The target is a thiol-disulfide isomerase or thioredoxin from Gammaproteobacteria.

Target sequence: MSQNFRNKLMCIGLLIGCIFNSYADQAKSAAADFTLKSQSGENLRLQEMRGEVVLINFWASWCGPCRQEMPYLEKIQQKYHDLGFTVLGINVEEDSTAAKALLKELSVSFPILFDDKNTVSEMYKVDAMPMTVLVDRDGYQRYLHRGYQSGDEVKYQKIIKALLRE

Starting minibinder: GINFLEFVRGFLLDFEFDNAQNPELIHRKHRRIVEIFESGDDEEFRRFIEENFSEEKREAAMRRFQEFKRRRAQ

Predicted starting complex, target first:
Amino acid sequence: MSQNFRNKLMCIGLLIGCIFNSYADQAKSAAADFTLKSQSGENLRLQEMRGEVVLINFWASWCGPCRQEMPYLEKIQQKYHDLGFTVLGINVEEDSTAAKALLKELSVSFPILFDDKNTVSEMYKVDAMPMTVLVDRDGYQRYLHRGYQSGDEVKYQKIIKALLRE
Amino acid sequence: GINFLEFVRGFLLDFEFDNAQNPELIHRKHRRIVEIFESGDDEEFRRFIEENFSEEKREAAMRRFQEFKRRRAQ
């Protein structure tokens, strides 16, 4: 083959390789799929939420910072839900009685899911309470935050807006 | 061409309403702004931004609305 033909094939291969490399990098960050029962009794599957930016929040009723964070997550939900954003509040308790009592007081509009066997919290390697994961519209994990301090929700909002623009 | 819903989403991400805490009010404002973008009515848009945005945002919001209309006409 002539040198010009090899150079053309190498350029085409580089363009294809760049596309595949971008795709592979996104696939390496894919959020693990799951299905959990919601408070309303319906099953909710993460993979069925493609097209939305999803904030996954692992929480427990005994967790003070979790309870402090939830009203701010509700404000974020209200602000961005119509723009393609959903909070999923994943409760990690085997016994959901205390969590359900707390939810009557907090009045959140986003789905609450119960991981009573801790299968999903183990899959996500939850090692802090709360733990927050942001998933983009294509299902890739883009951000992880351990714990909660007042003001952390401002950083969440910045990332949510950026992901919604993609 | 211009994607209508994507442009309106971008607008709403850039021009957040002043401290609206009532979720039903937020949904009504979203529906209303979609209607105004569809119609292209300058006076309806001006009234909307006067009611819903702080003064410092209004000129930029109006420029964004005019840009939408110009791009749609292409």
């Amino acid at each position: 083959m002539s040198q010009n033909f090899r150079n053309k094939l190498m350029c085409i291969g580089l363009l294809i390789g760049c596309i595949f490399n971008s795709y592979a990098d996104q696939a390496k960050s894919a959020a693990a799929d799951f299905t959990l029962k919601s408070q309303s009794g319906e099953n909710l599957r993460l993979q069925e939420m493609r097209g939305e930016v999803v904030l996954i929040n692992f929480w427990a009723s005994w967790c003070g910072p979790c309870r402090q964070e939830m009203p701010y997550l509700e404000k974020i939900q209200q602000k961005y839900h119509d723009l393609g954003f959903t909070v999923l509040g994943i409760n990690v308790e085997e016994d959901s009685t205390a969590a359900k009592a707390l939810l009557k007081e907090l009045s959140v509009s986003f789905p609450i899911l119960f991981d009573d066997k801790n299968t999903v919290s183990e899959m996500y390697k939850v090692d802090a309470m709360p733990m927050t994961v942001l998933v983009d519209r294509d299902g890739y994990q883009r951000y992880l935050h351990r714990g909660y301090q007042s003001g952390d929700e401002v950083k969440y909002q910045k990332i949510i807006k950026a992901l919604l623009r993609e | 061409g211009i994607n209508f819903l994507e442009f309106v989403r971008g607008f709403l991400l850039d021009f957040e309403f002043d401290n609206a805490q009532n979720p039903e009010l937020i949904h009504r404002k979203h529906r209303r702004i979609v209607e105004i973008f569809e119609s292209g009515d300058d006076e309806e848009f001006r009234r909307f931004i006067e009611e819903n945005f702080s003064e410092e945002k209004r000129e930029a919001a109006m420029r964004r609305f005019q840009e939408f209309k110009r791009r749609r006409a292409q």

All structures here are generated by a model, and every effect on binding is predicted from them rather than measured.

Problem: The starting binder has no reliable placement on the target, so its loop residue Q21 and helix 2 residue I26 have no known partners. What does Q21->N + I26->Y do?

Solution: The variant underperforms in silico, and the start remains the incumbent. It too lacks a reliable placement, so contacts offer no explanation.

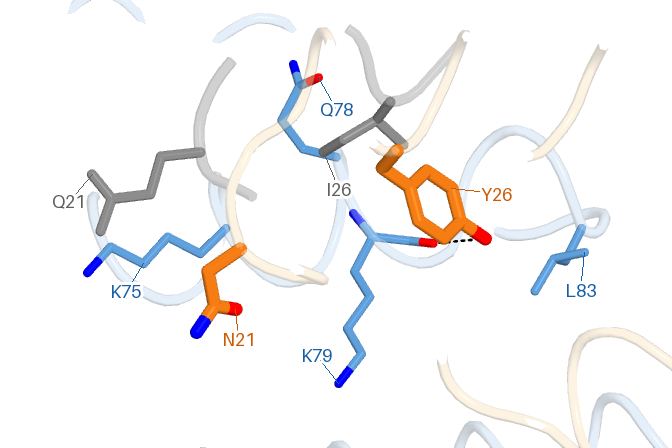
Binder I26->Y + Q21->N with target K75, Q78, K79 and L83, showing old side chains in gray, new ones in orange and target residues in blue. Dashes in these pictures mark polar contacts in a single prediction; the text follows the consensus of the predictions, so the two can differ.

Problem: How does N3->D + Q21->N fare, at two loop positions with no known partners?

Solution: The modelled interface improves, and this variant becomes the incumbent. The binder now has a defined pose, but neither new residue consistently touches the target, leaving the cause unclear.

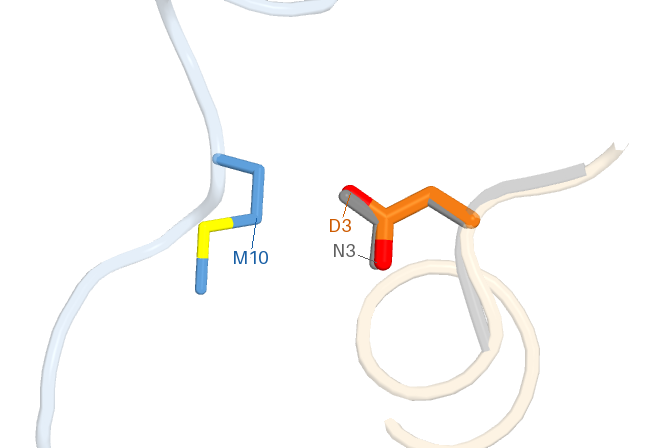
N3->D with target M10, the old binder overlaid on the new pose.

Problem: Binder L13, in helix 1, nestles among target Y80, L83, L164 and R165. In helix 2, P23 rests on target Q78 and V34 has no regular partner. What follows from L13->A + P23->Y + V34->L?

Solution: By the model, the variant is far less likely to bind. No dependable pose survives, plausibly because alanine is too small to fill leucine's largely hydrophobic site.

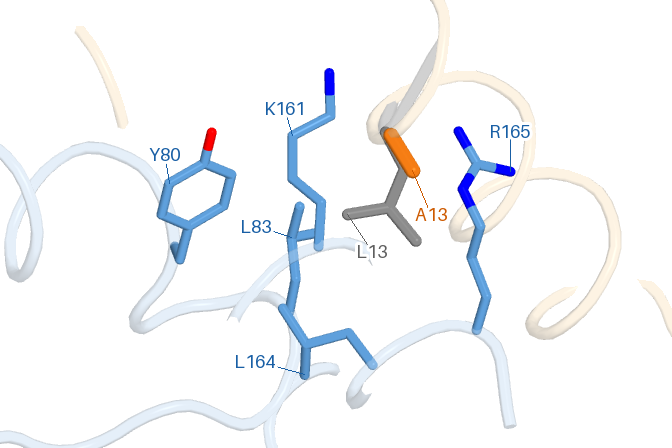
L13->A overlaid on the earlier pose, with target Y80, L83, K161, L164 and R165.

Problem: Binder P23 and I26 both lean on target Q78. What about P23->K + I26->A?

Solution: The modelled interface deteriorates sharply, leaving the placement uncertain. Alanine offers less packing surface, and lysine may be unwelcome near target K79.

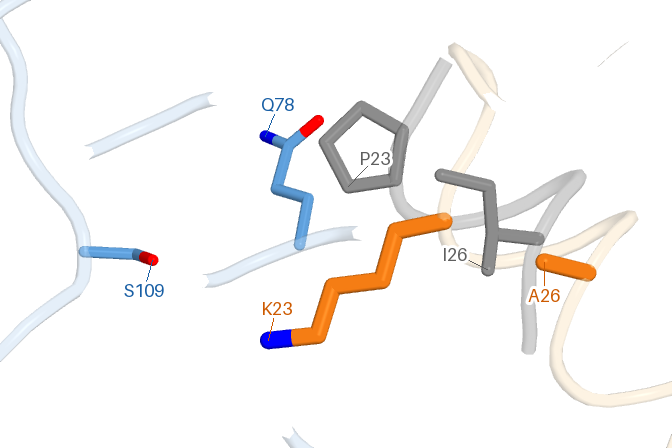
P23->K + I26->A with target Q78 and S109.

Problem: Binder G10, in helix 1, has no lasting target contact, while P23 meets target Q78. How does G10->D + P23->A compare?

Solution: It outperforms the incumbent in silico and replaces it. A23 keeps the Q78 contact, and D10 forms a salt bridge with target R165. Binder R9 now lies against R165 and hydrogen-bonds to its backbone, while binder L13's backbone hydrogen-bonds to target K161. Charge pairing may steady helix 1, though neither substitution is tested alone.

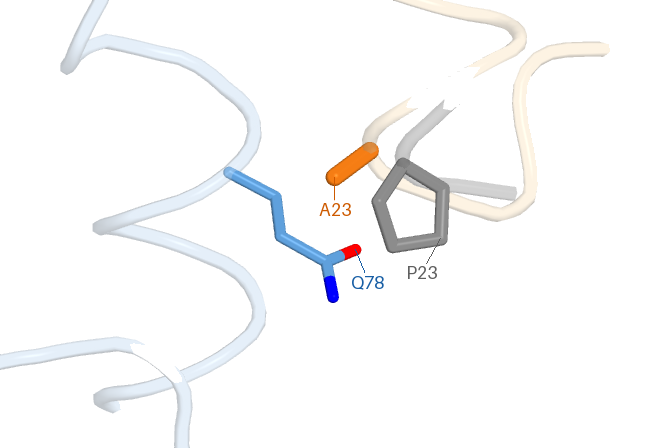
P23->A with target Q78.

Problem: Binder R9 lies against target L164 and R165 and hydrogen-bonds to their backbones, despite the like charge of target R137 nearby. L13 occupies its hydrophobic site, and loop residue E16 salt-bridges to target K79 and hydrogen-bonds to Y80. What does R9->E + L13->W + E16->H do?

Solution: The variant underperforms badly in silico and cannot be placed reliably. Any relief of repulsion at R137 is probably outweighed by crowding from tryptophan and the loss of polar links.

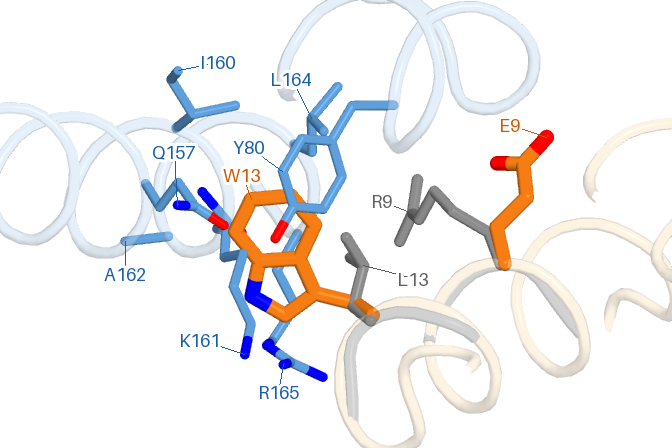
R9->E + L13->W overlaid on the earlier pose, with target residues including Y80, K161, L164 and R165.

Problem: Binder D14, in helix 1, salt-bridges to target R165, and loop residue N22 grazes target Q78. What comes of D14->E + N22->P?

Solution: Binding becomes much less likely, by the model, and the pose is unresolved. The longer acid may misalign the bridge, or proline may distort the loop leading into helix 2.

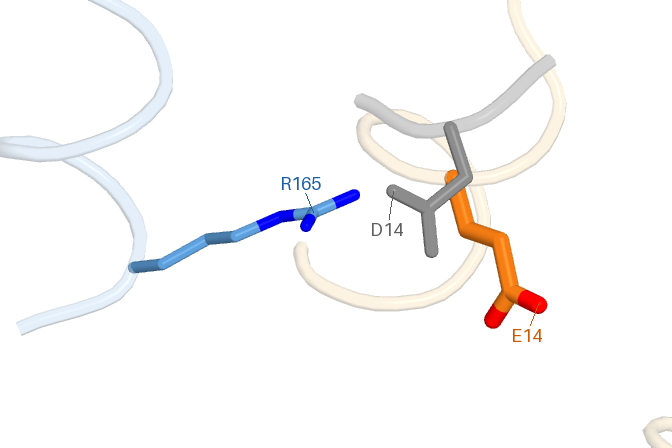
D14->E with target R165.

Problem: Binder R9 holds the backbone of target L164 and R165, D10 pairs with R165, and N22 skims Q78. How does R9->K + D10->P + N22->Y fare?

Solution: The modelled interface deteriorates severely, with no trustworthy pose. Proline removes the acid and probably disrupts helix 1, while lysine may not reproduce arginine's hydrogen bonds.

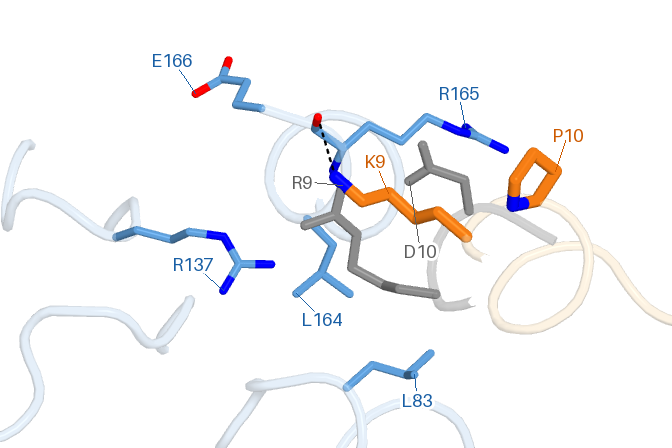
R9->K + D10->P with target L83, R137, L164, R165 and E166.

Problem: Binder D10 bridges to target R165, and I26 rests on target Q78. What is the effect of D10->E + I26->L?

Solution: The variant underperforms in silico. E10 only brushes R165, binder R9 loses its hold on that residue, and L26 lies against target K79 instead of Q78. Side-chain reach and shape seem to matter even when the chemistry is conserved.

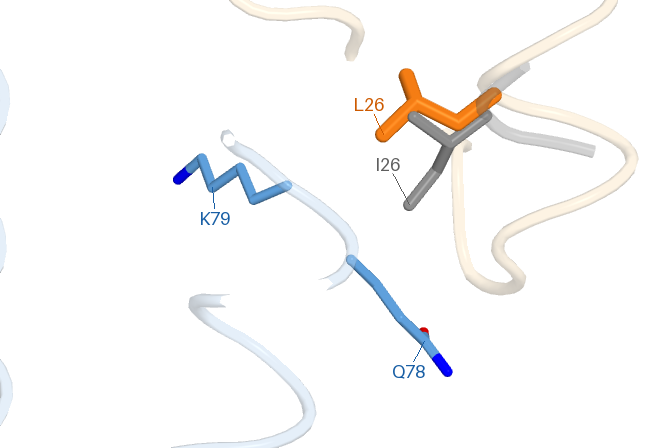
I26->L with target Q78 and K79.

Problem: In helix 1, binder L12 touches target L83, while L13 sits among target Y80, L83, K161, L164 and R165. What about L12->W + L13->G?

Solution: The model finds this variant far less likely to bind and settles on no pose. Glycine would empty the leucine site and loosen the helix, which a neighbouring tryptophan apparently cannot offset.

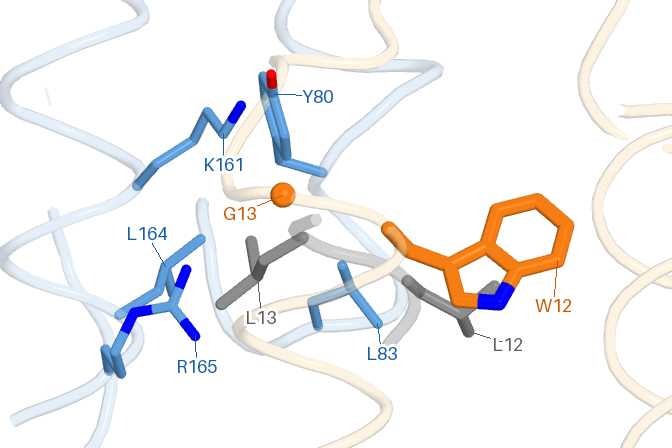
L12->W + L13->G overlaid on the earlier pose, with target Y80, L83, K161, L164 and R165.

Problem: Binder H27 and H30, in helix 2, both hydrogen-bonds to target D82, and H30 also presses against it. What does H27->Y + H30->Y do?

Solution: The modelled interface deteriorates greatly, and the placement becomes unreliable. Tyrosine can donate a hydrogen bond, but its hydroxyl probably reaches too far to replace histidine here.

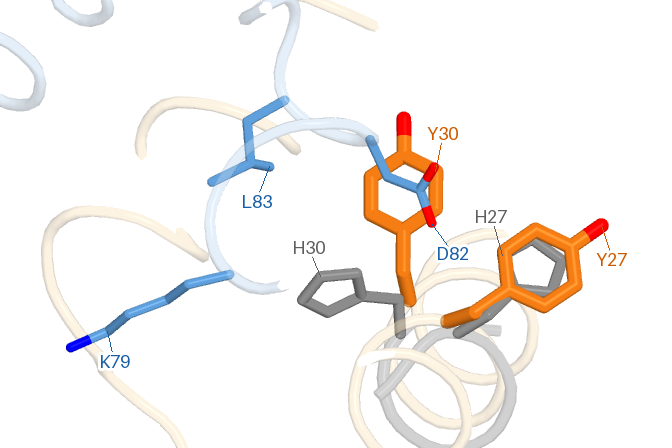
H27->Y + H30->Y with target K79, D82 and L83.

Problem: Binder R9 grips target L164 and R165, L13 fills the adjoining hydrophobic site, and E16 links to target K79 and Y80. How does R9->Q + L13->Q + E16->A compare?

Solution: It underperforms by a wide margin in silico, with no credible pose. Glutamine likely suits the hydrophobic site poorly, and alanine cannot make E16's polar links.

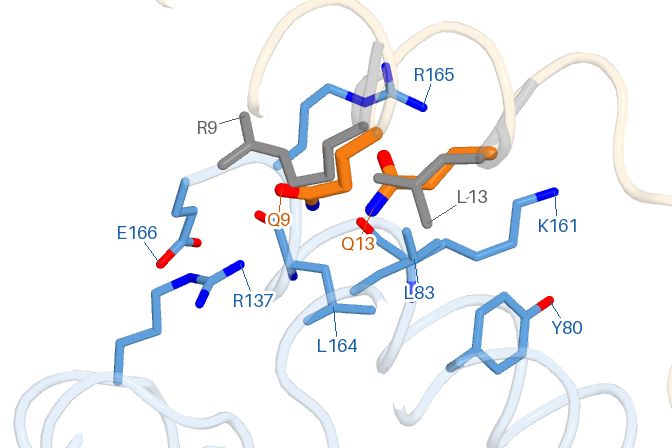
R9->Q + L13->Q overlaid on the earlier pose, with target residues including Y80, L83, L164 and R165.

Problem: Binder R9 and D10 both engage target R165, and A23 touches target Q78. What follows from R9->N + D10->G + A23->D?

Solution: The variant is less likely to bind, by the model. N9 rests on target L83 instead, G10 has no regular partner, and D23 still meets Q78. Losing the backbone hydrogen bonds and salt bridge is the probable cost.

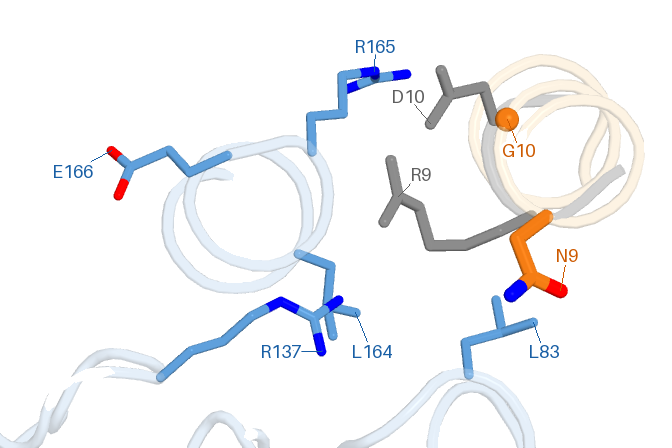
R9->N + D10->G with target L83, R137, L164, R165 and E166.

Problem: Binder I26 lies on target Q78, whereas E6 in helix 1 and E44 in helix 3 have no consistent partners. What about E6->P + I26->Y + E44->A?

Solution: The modelled interface improves, giving a new incumbent. Y26 spans target Q78 and K79, while P6 and A44 stay out of steady contact. The broader ring may help, but it is not tested alone, and it also appeared in the first, underperforming variant, so context may matter.

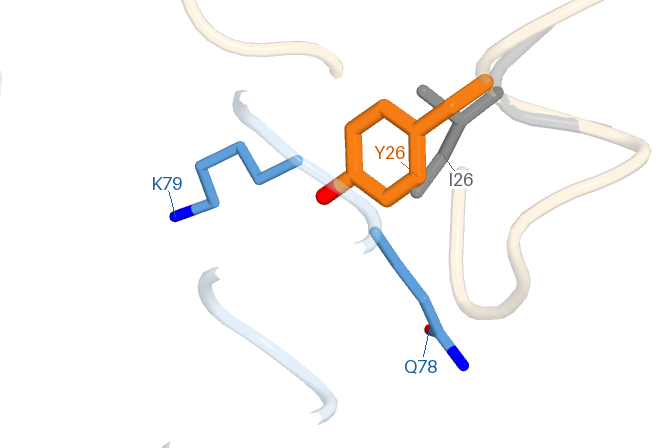
I26->Y with target Q78 and K79.

Problem: Binder L13 fills its hydrophobic site, A23 grazes target Q78, and H30 hydrogen-bonds to target D82. What does L13->E + A23->V + H30->Q do?

Solution: The variant underperforms heavily in silico. The binder adopts another pose: E13 has no lasting contact, V23 meets target P65 and Q149, and Q30 lies against target A128 and M129, hydrogen-bonding to the M129 backbone. The cost of burying a charge may disfavor the original site.

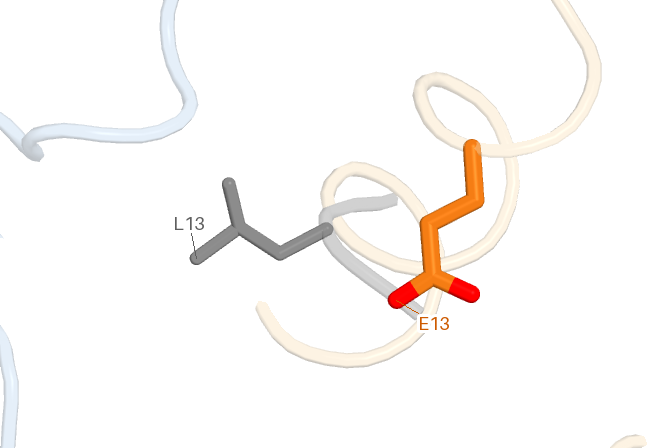
L13->E, with the old binder overlaid on the new pose and no target residue close enough to draw.

Problem: Neither binder F4 in helix 1 nor L25 in helix 2 regularly touches the target. How does F4->L + L25->E fare?

Solution: By the model, this variant is more likely to bind, and it becomes the incumbent. Neither new residue makes steady contact, so any benefit is presumably indirect.

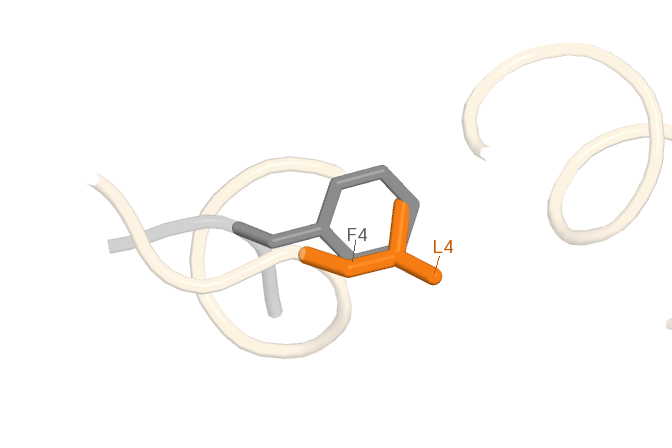
F4->L, with no target residue near enough to show.

Problem: Binder L12 touches target L83, L13 sits in its site, and E16 now salt-bridges to target K79 and K161 while hydrogen-bonding to Y80. What comes of L12->I + L13->F + E16->K?

Solution: The modelled interface deteriorates drastically, and no dependable pose remains. Lysine would face like charges on both sides, and phenylalanine may be too bulky.

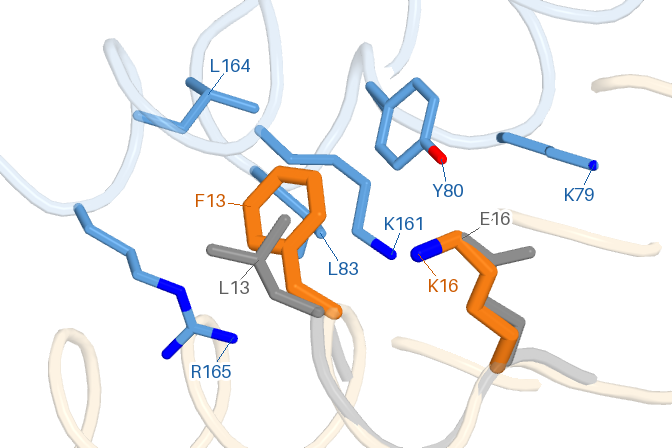
L13->F + E16->K overlaid on the earlier pose, with target residues including K79, Y80, L83 and K161.

The best design carries N3->D + F4->L + E6->P + G10->D + Q21->N + P23->A + L25->E + I26->Y + E44->A. It far outperforms the start in silico, and its predicted interface is confident.

Final sequence: GIDLLPFVRDFLLDFEFDNANNAEEYHRKHRRIVEIFESGDDEAFRRFIEENFSEEKREAAMRRFQEFKRRRAQ

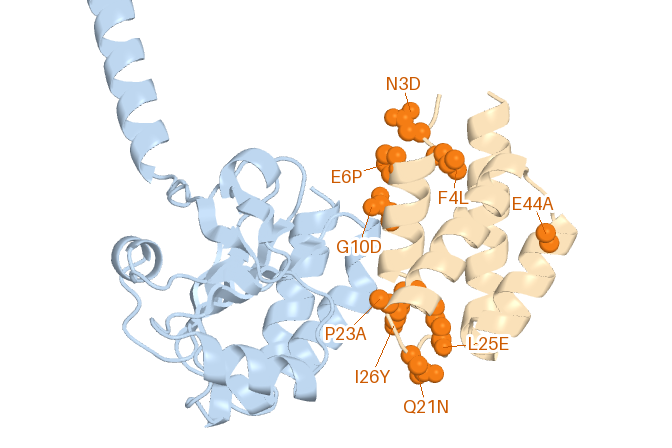
The final complex, with the target pale blue, the binder pale orange and side chains that differ from the start as orange spheres.

The predictions favor a binder that covers target Q78 to L83 together with K161, L164 and R165. At the centre is leucine at binder position 13, supported by L12 against target L83. Every variant replacing L13 with something smaller, larger or polar does far worse in the model, though each also carries other substitutions.

Around this centre, the model favors acids facing the target's basic residues: binder D14 for R165, and E16 for K79 and K161. Aspartate is also preferred at binder position 10, although its salt bridge is absent from the final model. Binder R9 supplies a hydrogen bond to the target L164 backbone, H27 and H30 meet target D82, and Y26 covers target Q78 and K79.

The predictions argue against reversing the charge at binder position 16, putting proline at 10 or 22, or swapping the histidines for tyrosines. Even aspartate-to-glutamate changes at 10 and 14 appear only in underperforming variants, suggesting that this surface needs matching side-chain length as well as charge.